Minibinder substitutions against a Rhodobacterales metal-binding protein

The target was a metal-binding protein from Rhodobacterales.

Target sequence: MWTDQTHFYAATDCKYLGRPCPAAERMIAKLAEAMTKAKPLTQEDFEITGTTALDGCPRNCPAQFAASHDRIRLYCGVGEEAPREGLDRFADAILSRDGTGFAASKLDTRPCALMEALPKTAAARQAEQMLAL

Starting binder sequence: MELLLFIFPPDPDRIIIEIYIRKDGNGKFKLRIRFTLPNDDIKKIRKHIVLLMLLIYFTMYGGKSEDSEDVEKFLKELEKLI

In silico complex, binder last:
Amino acid sequence: MWTDQTHFYAATDCKYLGRPCPAAERMIAKLAEAMTKAKPLTQEDFEITGTTALDGCPRNCPAQFAASHDRIRLYCGVGEEAPREGLDRFADAILSRDGTGFAASKLDTRPCALMEALPKTAAARQAEQMLAL
Amino acid sequence: MELLLFIFPPDPDRIIIEIYIRKDGNGKFKLRIRFTLPNDDIKKIRKHIVLLMLLIYFTMYGGKSEDSEDVEKFLKELEKLI
Repeated sequence: MWTDQTHFYAATDCKYLGRPCPAAERMIAKLAEAMTKAKPLTQEDFEITGTTALDGCPRNCPAQFAASHDRIRLYCGVGEEAPREGLDRFADAILSRDGTGFAASKLDTRPCALMEALPKTAAARQAEQMLAL
Repeated sequence: MELLLFIFPPDPDRIIIEIYIRKDGNGKFKLRIRFTLPNDDIKKIRKHIVLLMLLIYFTMYGGKSEDSEDVEKFLKELEKLI
């Protein structure tokens, strides 16, 4: 887990690297920056989705992403063919302490890594800015 | 570089804009982005929507080289068209 001025970030290890993927870390940070820049120009329900190549990954993994002003997710090692609904349920199970149960064996294309960015509250940003002084 | 911009006809509530950038040697796009926007906004601020899409694209990819100042200058010029 790590943070910047605008978001909290969480990542799984990449199953091929044994650690969080640096290429994916760079990509989700860029997505977070883009959504931050877009926020004053868009409504609350603005969303982008798509796929991208993860340049700098030793395997040149593709990644599927979905970004809104409330949440950004990046699914590594899967392309546009992987159903978003299944990926979201997989991420909910991995990141949730509830353990609501999703059989990962039911997922046709399993991501090799998962990343999530959640926006900081206004209070958290203000507290960090005061500490940086 | 191949850049394709594709806008679906509006439905009552939403408009979808797709951007496809550069095919590799295997015919796959290196980047595919889909934007979903409220339809009532797009009728009023069409040039603003173009600027938004360029802002997001260049934020994601345009800052990798020394051309980040060129991206910001380009965005400023587009704002004058709104």

All structures and outcomes here were computed, and none was confirmed by experiment.

Trial 1 changed the starting binder's F to N at position 29 and K to L at position 30. The likely effect was far stronger predicted binding, and this variant became the incumbent. The starting design had no reliable placement on the target. Now the binder's third strand paired with a target strand, L30 bonding backbone to backbone with target T51, while N29 hydrogen-bonded to target T52 and the backbone of A53. Asparagine offers polar bonds that phenylalanine cannot, though neither substitution was tested alone.

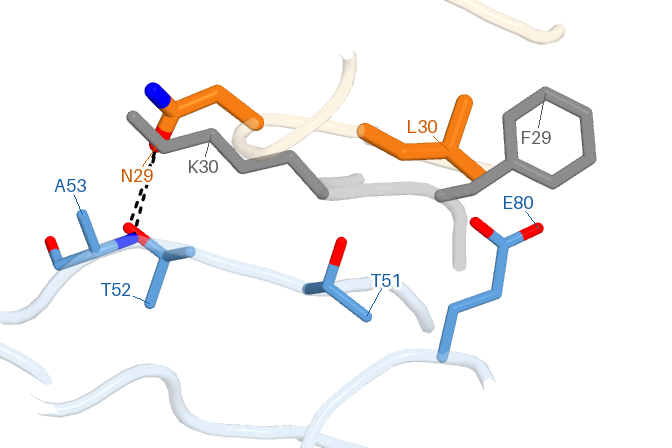
Substitutions at positions 29 and 30 (old side chains gray, new orange) near target T51, T52 and A53 (blue), with the old binder laid onto the new pose. Here and below, any dashes link polar atoms that lie close in one sampled model; only those that persist from model to model count as bonds in the text.

Trial 2 changed L to F at position 30, R to E at 34 and P to A at 38. Probably, this left the binder holding the target far less tightly in the model. No dependable complex emerged. Binder R34 had rested against target E47, so a glutamate there may have been repelled.

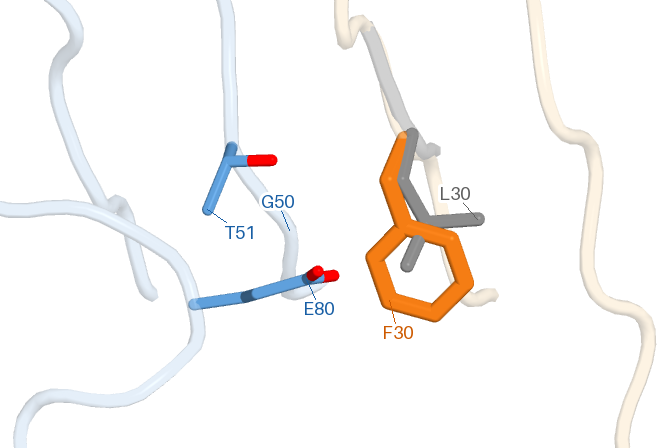
L to F at position 30, near target G50, T51 and E80.

Trial 3 changed R to H at position 32, L to E at 55 and T to N at 59. The variant seemed, by prediction, to bind far less strongly than the incumbent. Binder R32 had formed a salt bridge with target E47, while L55 and T59, on the binder's first helix, had met the target helix around K37. The variant's placement was uncertain, perhaps because strand and helix were disturbed together.

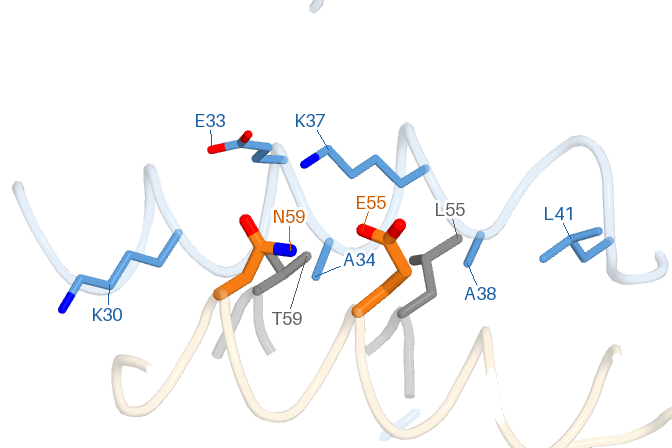
L to E at position 55 and T to N at 59, near target E33, A34 and K37.

Trial 4 changed N to R at position 26, K to E at 28 and T to N at 59. With these substitutions, the binder was expected to bind better, and it became the incumbent. Loop position 26 made no lasting contact before or after, and 28 kept its backbone bonds to target T51 and T52. Position 59 stayed against target A34 but lost E33 and K37. Elsewhere, binder L51 gained packing against target L41, and binder M60 reached target M27 and K30. The helix may have seated better, but no single substitution can be credited.

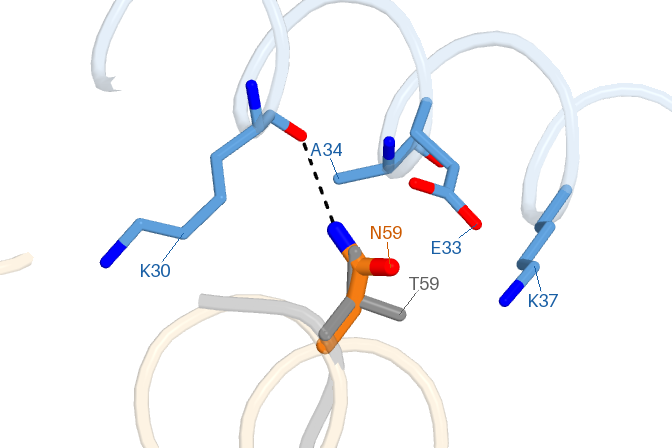
T to N at position 59, near target E33, A34 and K37.

Trial 5 changed G to K at position 25, R to H at 32 and L to E at 55. Predicted binding was, tentatively, much reduced. The binder could not be placed reliably. Its loop residue G25 had made no steady contact, so suspicion fell on the substitutions shared with trial 3.

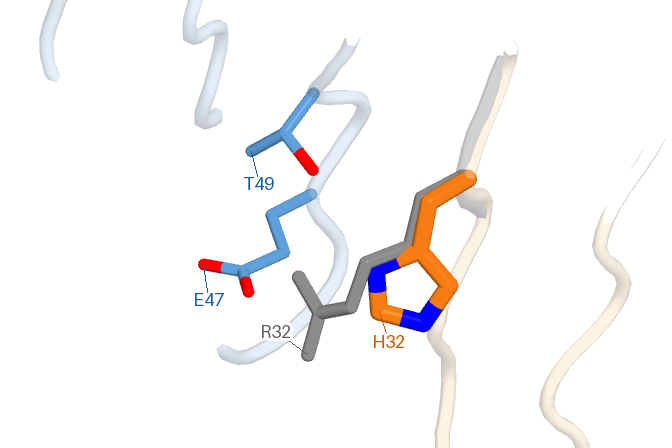
R to H at position 32, near target E47 and T49.

Trial 6 changed F to M at position 35, I to L at 45 and L to E at 55. The likely effect was far weaker computed binding. Binder M35 kept contact with target F46 and added T42, and position 45 stayed off the interface. Binder E55 gained a salt bridge with target K37, but binder H48 and L51 lost target L41. The new charge pair apparently could not make up for lost packing.

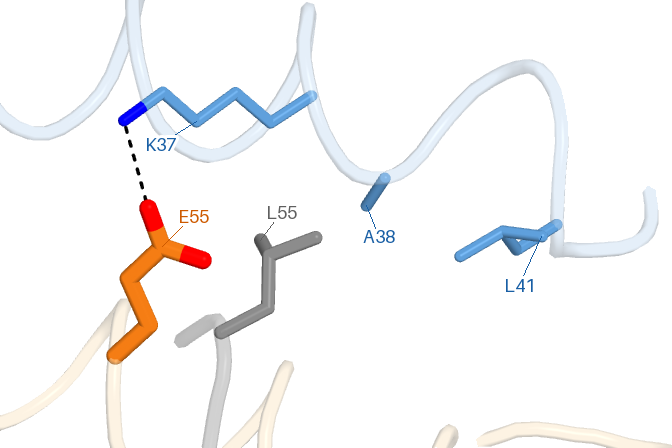
L to E at position 55, near target K37, A38 and L41.

Trial 7 changed G to P at position 27, R to H at 32 and M to V at 60. This probably left the modelled binder attached far less tightly. Position 27 remained marginal to the interface. Binder H32 kept the hydrogen bonds to target T49 but lost the salt bridge to E47, as fits a shorter, mostly neutral side chain. Binder V60 only grazed target M27 and L31, where methionine had packed.

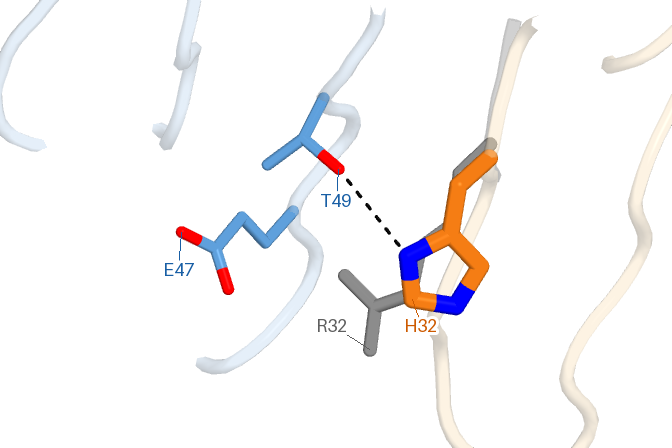
R to H at position 32, beside target E47 and T49.

Trial 8 changed F to M at position 35 and M to V at 60. In the prediction, the variant seemed to bind less strongly than the incumbent. Binder M35 still met target F46, while V60 traded target M27 for F65. Despite some new contacts elsewhere, binder E28 and N29 lost their hydrogen bonds to target T52, suggesting that repacking loosened the start of the strand.

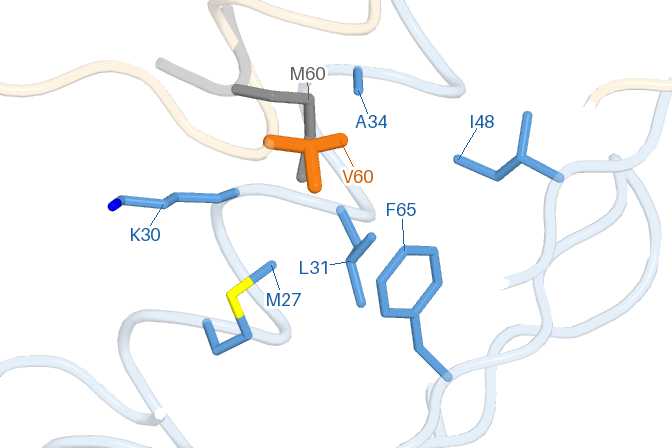
M to V at position 60, near target M27, L31 and F65.

Trial 9 changed M to V at position 60 and Y to F at 61. So altered, the binder was expected to bind worse. Its V60 retained only target L31, and F61 merely brushed target T52. Binder N29 found new partners, but the bonds from E28 and N29 to target T52 again disappeared. That recurrence pointed toward valine, which lacks methionine's reach.

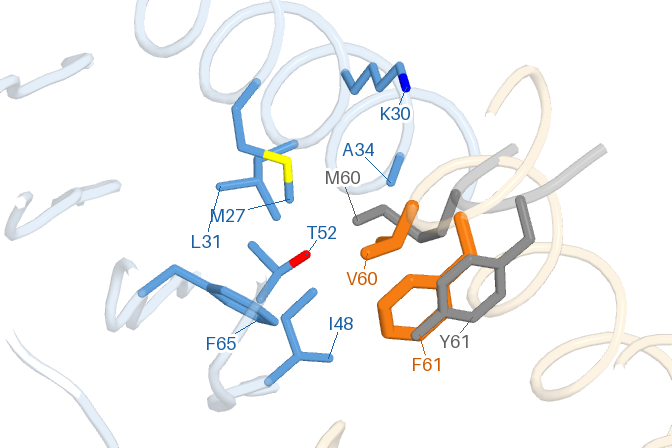
M to V at position 60 and Y to F at 61, near target M27, L31 and T52.

Trial 10 changed F to M at position 35, L to E at 55 and G to D at 62. Computed binding was, tentatively, greatly reduced. Binder M35 held on to target F46, but E55 scarcely reached target K37, and D62 only skimmed target K30. As in trial 6, binder L51 lost target L41, suggesting that a charge at 55 unsettled the helix packing.

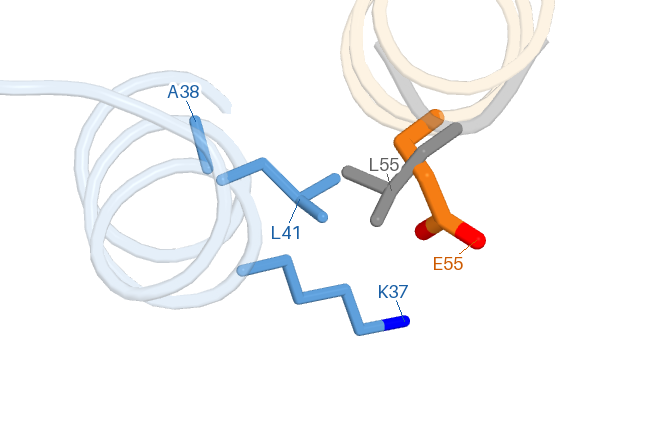
L to E at position 55, beside target K37, A38 and L41.

Trial 11 changed R to H at position 32 and F to M at 35. The likely result was far weaker predicted binding. The strand pairing slipped by two residues: binder position 32 bonded to target T51 instead of T49, and binder R34 took over T49. Binder M35 touched target I48 as well as F46. The lost salt bridge to target E47 may have helped hold the original alignment.

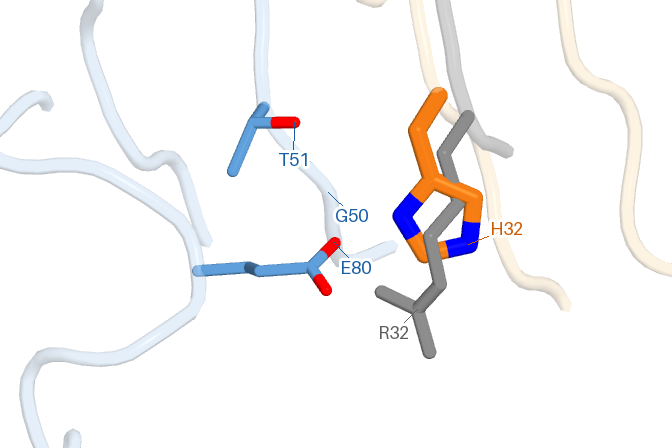
R to H at position 32, near target G50 and T51, with the old binder laid onto the new pose.

Trial 12 changed R to Q at position 14, E to P at 28 and L to F at 55. Probably, the modelled binder was left gripping far less tightly. It had no trustworthy placement. Binder R14 had made no steady contact, so likelier causes were proline constraining the loop beside target T52, or phenylalanine crowding target K37.

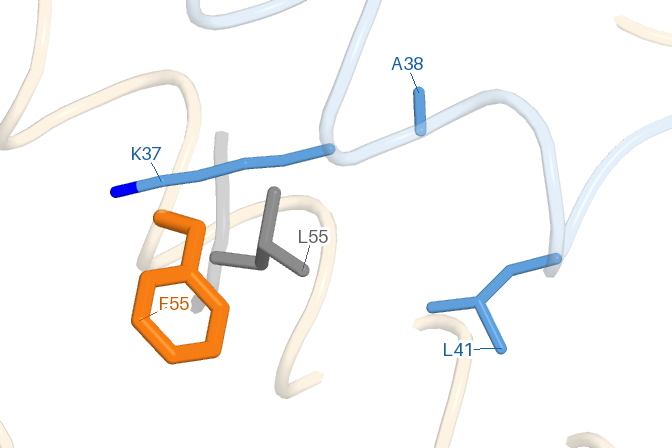
L to F at position 55, near target K37, A38 and L41.

Trial 13 changed E to R at position 28 and F to L at 35. As computed, the variant seemed to bind far less strongly than the incumbent. No convincing complex formed. Leucine removed the ring that had met target F46, but binder E28 had bonded through its backbone, and the contacts did not explain so large a drop.

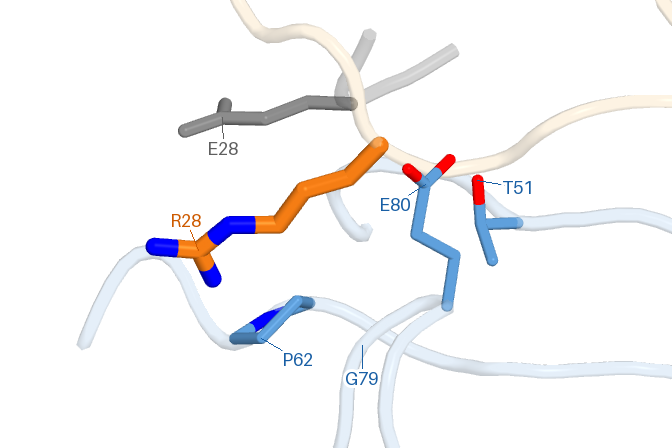
E to R at position 28, near target T51 and E80, with the variant laid onto the earlier design's pose.

Trial 14 changed L to F at position 31, P to N at 38 and L to F at 52. With these made, the binder was predicted to bind far worse. Its placement became uncertain. Binder L31 had nestled against target I48 and F65, and binder L52 against target A38, L41 and T42, spaces perhaps too tight for aromatic rings.

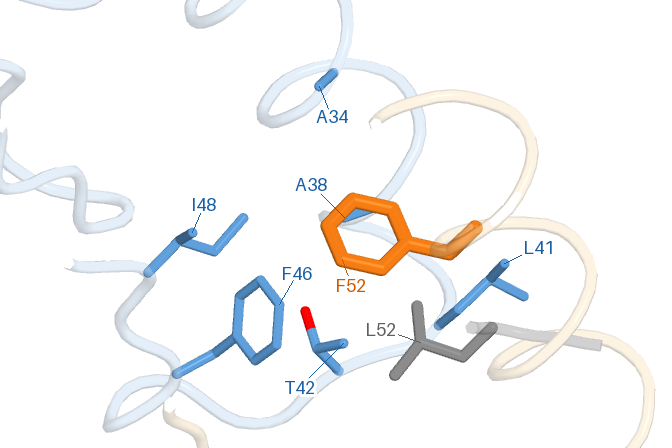
L to F at position 52, near target A38, L41 and T42.

Trial 15 changed M to V at position 60 and G to D at 62. Modelled binding was, tentatively, sharply reduced. Binder D62 gained contact with target K30, but V60 made only glancing contacts. Binder E28 lost its backbone bonds and sat near target E80, where like charges may have repelled.

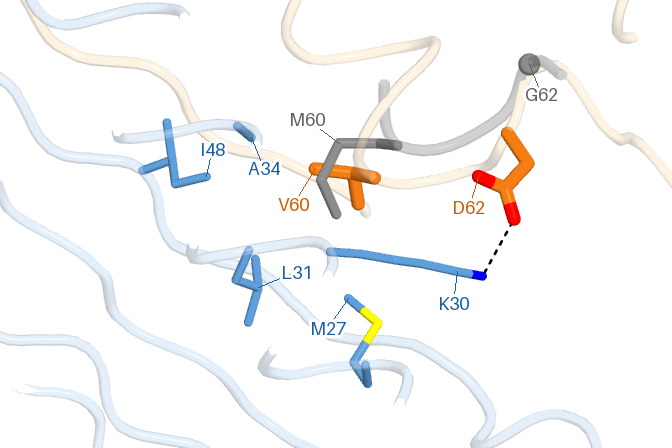
M to V at position 60 and G to D at 62, near target M27, K30 and L31.

Trial 16 changed E to D at position 28 and L to A at 31. The likely effect was much weaker predicted binding. Binder D28 had no stable contact, and A31 lost target I48 and F65, only brushing T51 and T52. Binder L52 also left target L41. Alanine was plausibly too small to anchor the strand.

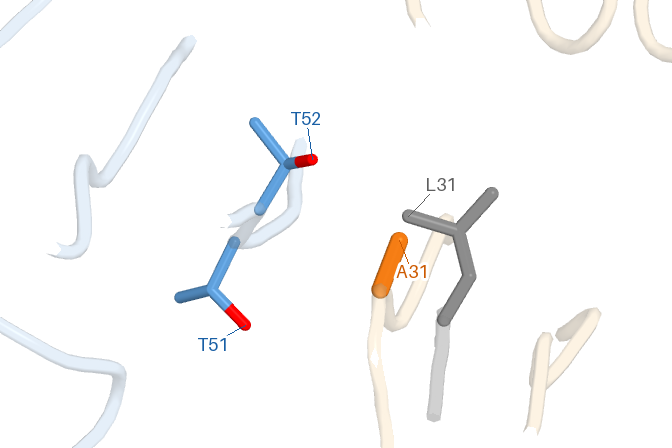
L to A at position 31, near target T51 and T52, with the old binder laid onto the new pose.

The best design came from trial 4 and was predicted to bind far better than the start. It carried R26, E28, N29, L30 and N59.

Final binder sequence: MELLLFIFPPDPDRIIIEIYIRKDGRGENLLRIRFTLPNDDIKKIRKHIVLLMLLIYFNMYGGKSEDSEDVEKFLKELEKLI

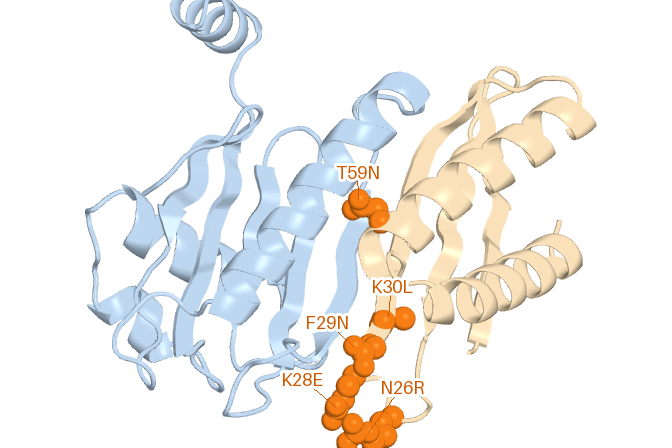
The final complex, with the target pale blue, the binder pale orange and side chains that differ from the start as orange spheres.

The predictions favored a binder strand paired with the target from E47 to T52, through the backbones of positions 28, 30, 32 and 34. Polar side chains supported it: N29 bonded to target T52 and A53, T36 to target D45, and R32 and R22 formed salt bridges with target E47 and E80, respectively. They also favored hydrophobic cover between the target's strand and helix: binder L31, I33, F35 and I56 over target F46, I48 and F65, leucines at 51, 52 and 55 with H48 along target K37 to T42, and a long methionine at 60 reaching target M27 and L31.

The predictions disfavored histidine at 32, glutamate or phenylalanine at 55, valine at 60, loss of the ring at 35, and resizing the leucines at 31 or 52. Each was tried only alongside other substitutions, so these cautions remain inferences.